A minibinder for a bacterial DUF960 domain-containing protein

Our target is a bacterial DUF960 domain-containing protein with this sequence: MEQTSRSLFPLVNIWLDETPTSFTHAFLERLDYEWMIEIVNPYPIPIMETKEFILNISIEQADGMTFSSIPIESYNIEVGNEFTIYRFHMYPPA

We start from this minibinder: MISINFQKRGLFIIINYQVDASEEEAKRILDSFRDGAIKNFGKNGYEAIKVEQKPHTLLVILRKLQ

Computed backbone of the complex, before any changes:
Amino acid sequence: MEQTSRSLFPLVNIWLDETPTSFTHAFLERLDYEWMIEIVNPYPIPIMETKEFILNISIEQADGMTFSSIPIESYNIEVGNEFTIYRFHMYPPA
Amino acid sequence: MISINFQKRGLFIIINYQVDASEEEAKRILDSFRDGAIKNFGKNGYEAIKVEQKPHTLLVILRKLQ
Repeated sequence: MEQTSRSLFPLVNIWLDETPTSFTHAFLERLDYEWMIEIVNPYPIPIMETKEFILNISIEQADGMTFSSIPIESYNIEVGNEFTIYRFHMYPPA
Repeated sequence: MISINFQKRGLFIIINYQVDASEEEAKRILDSFRDGAIKNFGKNGYEAIKVEQKPHTLLVILRKLQ
């Protein structure tokens, strides 16, 4: 029997490669095989500012749970006139 | 509008860039992203093995040397 569970967790703190990152809002989506983090209007933006890549992400959920230095497997960045969206994909941490 | 997709696949990193701007402005932006990617991943032990640049898009493929 195949079962998939899915939960959304609002985030209150984010570190991109140890750099504290502000944002308008962000959430973690947990699937059995993948975590996804979406961040709206992150600042600072290393890839745009210094051309450095984001390799790890640390987060704090609104309920206080934290996860440190999660390796990023892939990400998408969309930079528009009014807002910027980052989407990070990773394996669920142990 | 700028769109960036980054993927890690084994020893390879695959980066796709798309820039919705004039060809002149897109070239300037893509040149900067190309040079930055090669520099920053070079610091982390990667070598660029493919760079395919078109007027509004850029594909960079890097391989880990370790």

Every structure and binding effect we discuss is a computational prediction, and none has been measured.

1. A quick pass on I2M, F33E and F41I together: they seem neutral for predicted binding. On the binder's first strand, M2 keeps the backbone hydrogen bond to target V79 and adds contact with target M48. On its first helix, position 33 trades packing against target M48 for a salt bridge to target K51, while position 41 lets go of target F53. Gains and losses may be cancelling. The starting design remains the template, meaning the best design so far, on which the next variant is built.

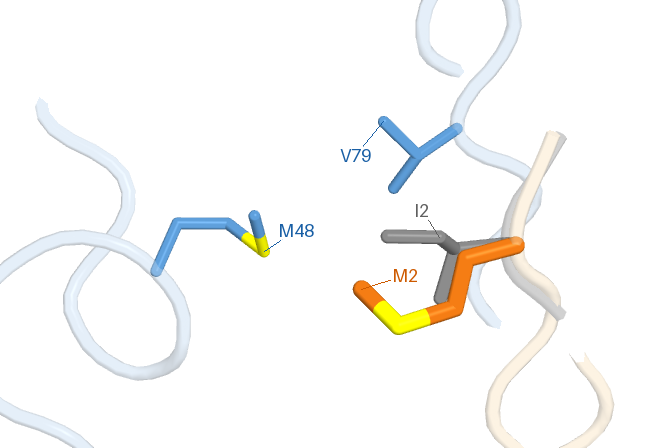
I2M beside target M48 and V79, with the old side chain in gray, the new one in orange and target residues in blue. Here and below, any dashes link polar atoms that lie close in one sampled model; a bond that most other predictions lack is treated as absent in the text.

2. Under F12Y, predicted binding to the target is preserved. Position 12 sits on the binder's second strand, and neither ring makes lasting contact with the target, so the added hydroxyl probably has little to act on. We keep the template.

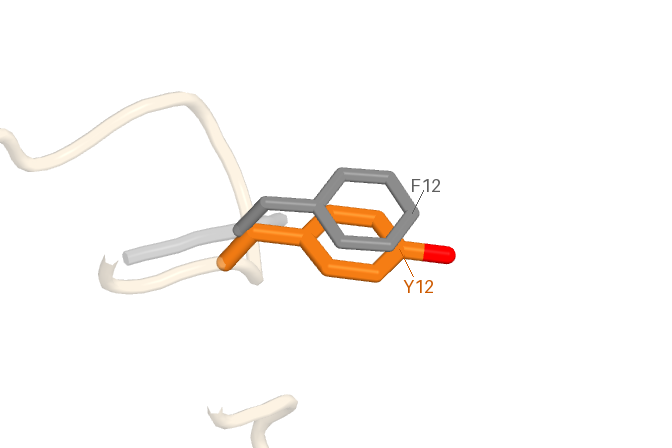
F12Y, with no target residue near enough to be drawn.

3. With F6L, S32D and N40Q in place, the binder is predicted to outbind the template. On the first strand, L6 gives up packing against target Y75 but keeps their backbone hydrogen bond and its contact with target F53, which binder I4 now also reaches. On the helix, D32 rests against target K51, which serine only grazes. Q40 retains contact with target E52 and extends to F53, hydrogen bonding to its backbone. We cannot divide the credit yet, and all three mutations enter the template.

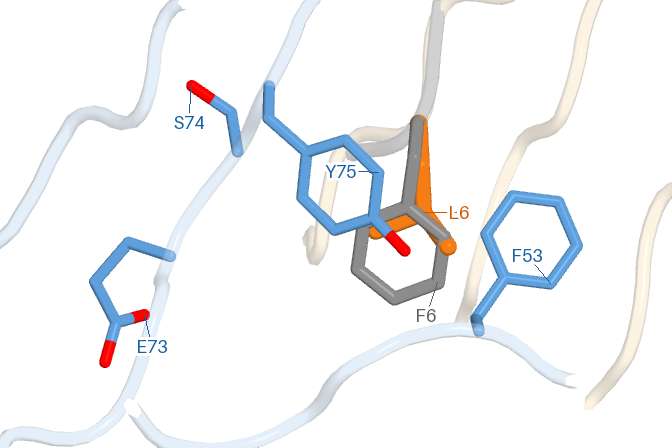
F6L with target F53, E73, S74 and Y75.

4. We try S3K, and modelled binding to the target rises. Serine at this first-strand position hydrogen bonds to target E78, whereas lysine lies against that glutamate. A positive charge beside an acidic side chain plausibly helps, although no salt bridge appears. Binder M1 also gains contact with target G80, while binder F33 loses target M48. K3 joins the template.

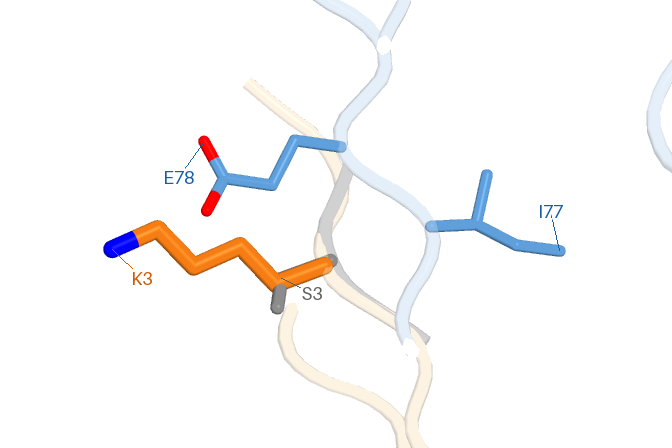
S3K beside target I77 and E78.

5. The combination of K3R, L6A and K8R seems to hurt predicted binding badly. All three lie on the first strand. R3 only brushes target E78, and R8 keeps its backbone bond to target E73 but loses the packing there and the hydrogen bond to target I72. A6 still touches target F53, yet binder I2 and I4 lose hydrophobic contacts. The strand appears less well seated, though we cannot blame any single mutation, and the template stays.

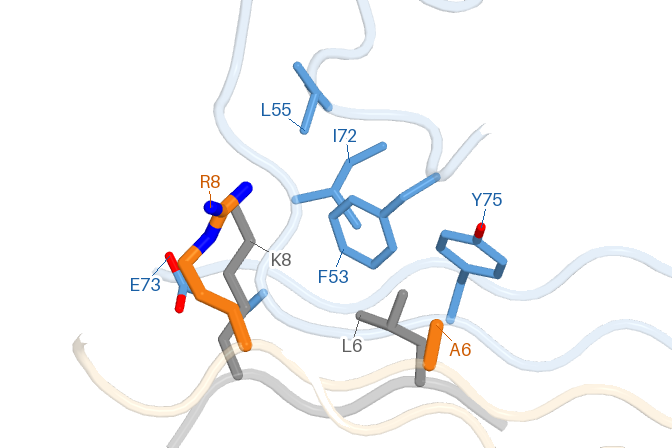
L6A and K8R with target F53, L55, I72, E73 and Y75.

6. A quick look at Q40N: it seems to weaken predicted binding. This reverses one helix mutation from variant 3. The shorter asparagine still touches target E52 and finds hydrogen bonds to the backbone of target T50 and K51, but it loses both the packing and the hydrogen bond at target F53. Glutamine's extra reach therefore seems useful, and we keep it.

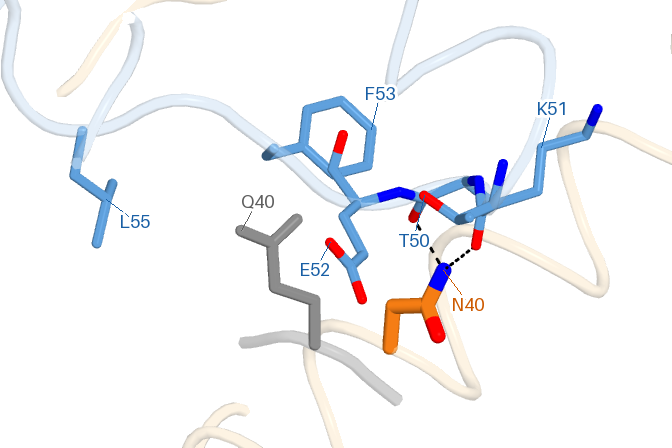
Q40N among target T50, K51, E52, F53 and L55.

7. Under I4T, predicted binding is severely impaired. In the template, this first-strand isoleucine nestles among target I47, F53 and I77 and pairs with the backbone of I77. With threonine, the binder cannot be placed reliably, so we have no new contacts to read. A smaller, polar side chain is probably a poor match for that hydrophobic cluster. I4 stays.

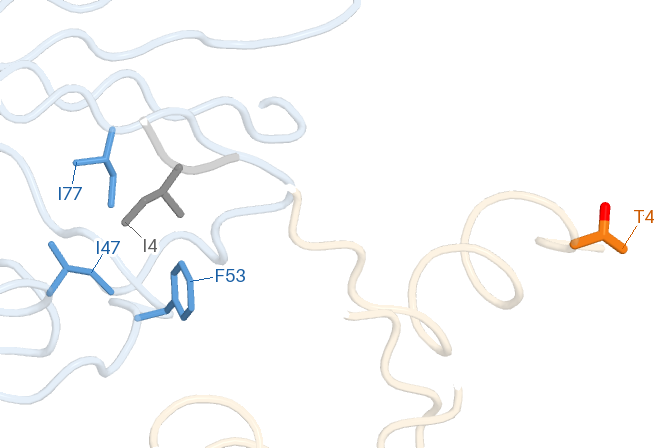
I4T laid onto the template's pose, with target I47, F53 and I77.

8. With I2T in place, the binder is predicted to fall far short of the template. The backbone hydrogen bond to target V79 survives, but the side-chain contact with target M48 disappears. Methionine makes that contact in variant 1, which holds level, so this end of the strand seems to need nonpolar packing as well as backbone pairing. We retain I2.

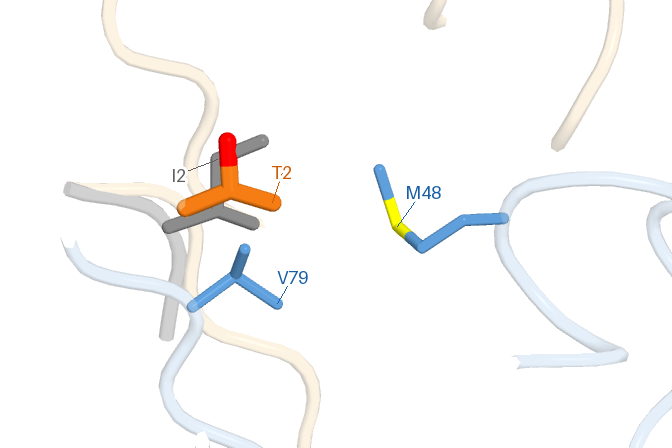
I2T beside target M48 and V79.

9. We try Q40K, and modelled binding drops sharply. From its place on the helix, lysine still leans on target F53, but it loses the hydrogen bond to that residue's backbone and the contact with target E52, despite their opposite charges. Taken with Q40N, this suggests that the site favors both the amide and the length of glutamine. The template is unchanged.

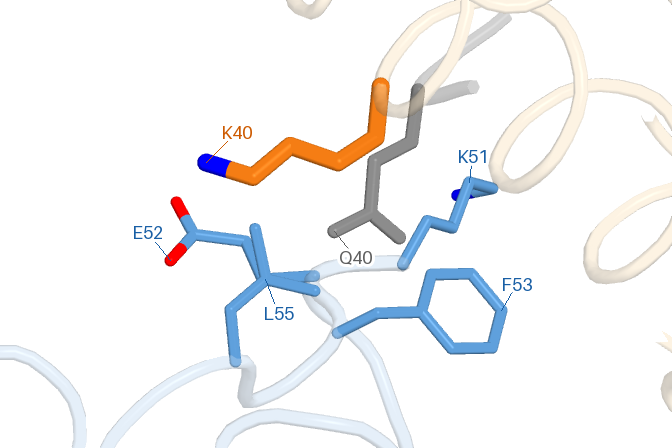
Q40K with target K51, E52, F53 and L55.

10. The set of M1L, I2M and L6V seems to hurt predicted binding greatly. Along the first strand, L1 touches target G80 as methionine does, but M2 misses target M48 this time. V6 contacts target F53 and Y75, while binder I4 loses target F53 and binder K8 loses its hydrogen bond to target I72. Backbone pairing persists at positions 2 and 6, so disturbed side-chain contacts are a likely cause, with no one mutation isolated. We carry none forward.

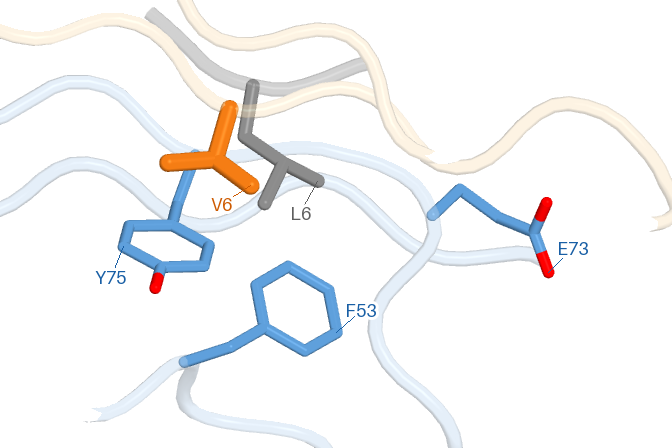
L6V with target F53, E73 and Y75.

11. Under I2V, L6S and D32V, computed binding is heavily impaired. In the template, strand residues I2 and L6 meet target M48 and F53, respectively, and helix residue D32 meets target K51. The variant has no dependable bound arrangement. It shrinks two hydrophobic side chains, makes one of them polar and removes a negative charge beside a lysine, and any of these could contribute. The template stands.

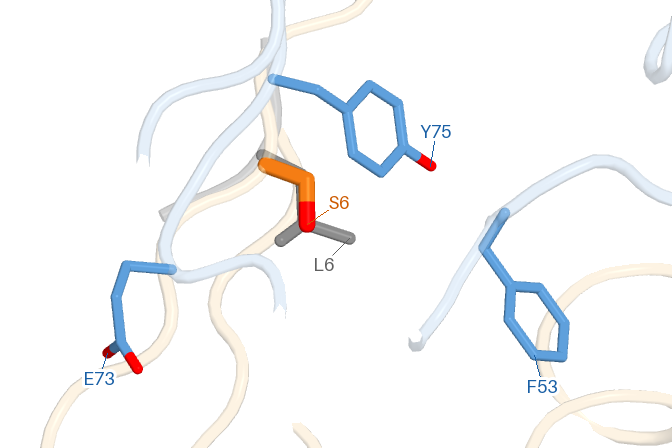
L6S with target F53, E73 and Y75.

12. With Q7D in place, the binder is expected to underperform the template by a wide margin. Glutamine on the first strand lies against target S74, while the aspartate variant finds no convincing position on the target. That contact alone hardly explains so large a loss. Repulsion from nearby target E73 is possible, as is aspartate's generally poor fit in strands. We keep Q7.

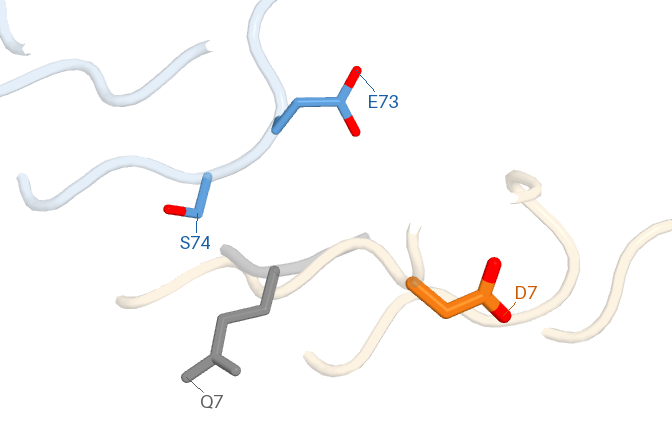
Q7D laid onto the template's pose, beside target E73 and S74.

13. We try M1Y, K3V and F33Y, and modelled binding falls steeply. In the template, strand residues M1 and K3 touch target G80 and E78, respectively, and helix residue F33 touches target I47 and K51. Where the variant sits is uncertain. Losing the charge near E78 or accommodating either tyrosine might be costly, but we cannot separate these effects. All three mutations are dropped.

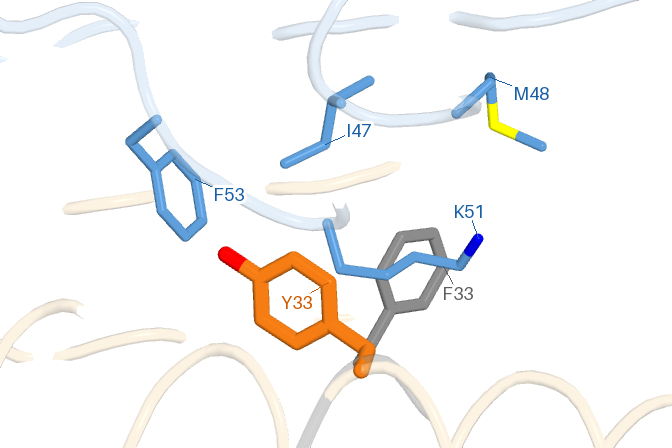
F33Y laid onto the template's pose, with target I47, M48, K51 and F53.

14. The F41Y mutation seems to do serious harm to predicted binding. On the helix, phenylalanine covers target F53 and L55, whereas tyrosine keeps only F53. Binder I4 and Y17 also lose target F53, and a new salt bridge from binder D32 to target K51 does not make up the difference. Since isoleucine is tolerated here in variant 1, albeit with other mutations, the trouble may be a polar hydroxyl in a hydrophobic spot. F41 stays.

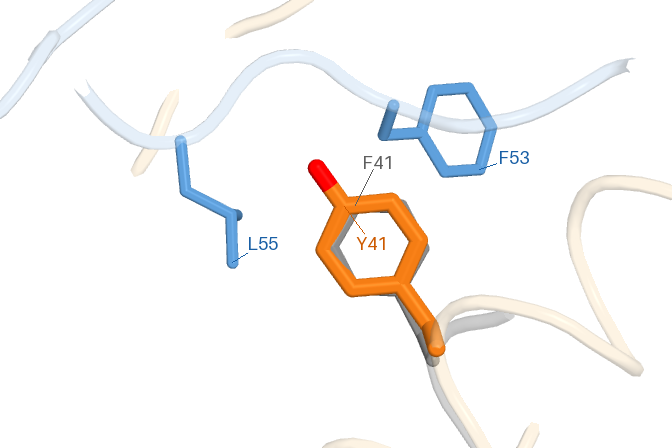
F41Y beside target F53 and L55.

15. A quick pass on K43R: it seems to help predicted binding. Lysine at this helix position has no persistent target contact, while arginine forms a salt bridge with target E52. The charge is the same, so the gain probably comes from arginine's longer reach and its broad guanidinium group, which pairs well with a carboxylate. R43 enters the template.

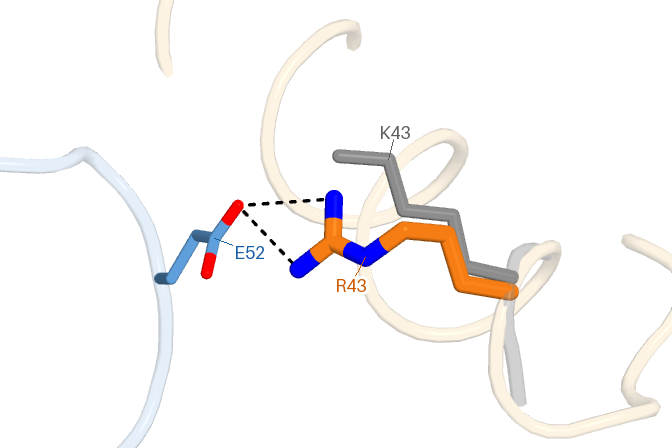
K43R beside target E52.

16. Under K8Y, predicted binding is strongly impaired. Tyrosine keeps the first strand's backbone bond to target E73, spreads over target F53, I54, L55, I72 and Y75, and hydrogen bonds to the backbone of I54 instead of I72. However, binder I2 loses target M48, and binder I4 and L6 both lose target F53. The ring apparently wins its contacts at the expense of packing along the rest of the strand. We keep K8.

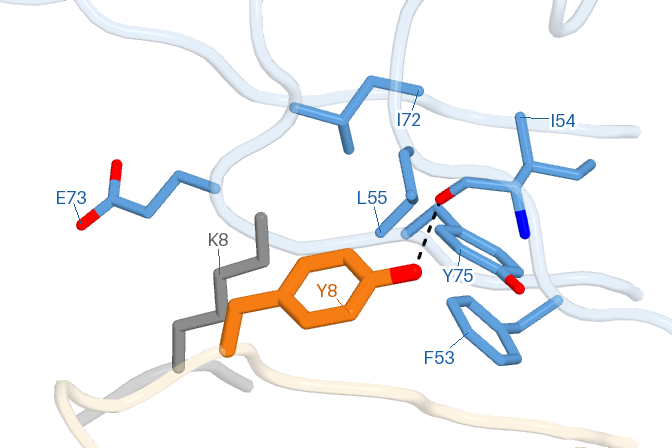
K8Y among target F53, I54, L55, I72, E73 and Y75.

The best design overall is variant 15, which carries S3K, F6L, S32D, N40Q and K43R. It is predicted to bind far better than the starting design, and its interface is modelled with confidence.

Here is its sequence: MIKINLQKRGLFIIINYQVDASEEEAKRILDDFRDGAIKQFGRNGYEAIKVEQKPHTLLVILRKLQ

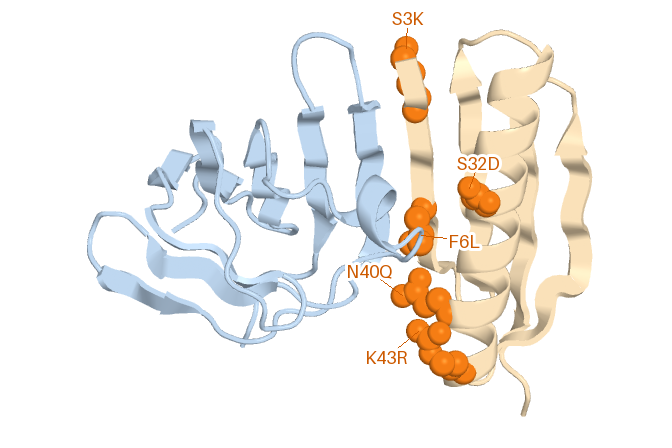
The final complex, with the target in pale blue, the binder in pale orange and side chains that differ from the start as orange spheres.

So what does this target want from a binder? The predictions favor a strand that pairs with the target's own, with binder positions 2, 4, 6 and 8 bonding to the backbone of target V79, I77, Y75 and E73. They also favor hydrophobic side chains over the adjoining target patch of I47, M48, F53 and L55. In the binder, that means isoleucine at 2 and 4 and phenylalanine at 41, along with leucine at 6 and phenylalanine at 33, though those last two are never varied alone.

Around this core, the predictions prefer long polar side chains: lysine at 3 beside target E78, glutamine at 7 against target S74, lysine at 8 near target I72 and E73, glutamine at 40 reaching the backbone of target F53, and arginine at 43 paired with target E52. They disfavor threonine at 2 or 4, aspartate at 7, asparagine or lysine at 40, and tyrosine at 8 or 41. Small residues at 6 also look risky, although we see them only in combinations. Above all, they suggest that extra contacts are a poor trade when the packing around target F53 comes apart.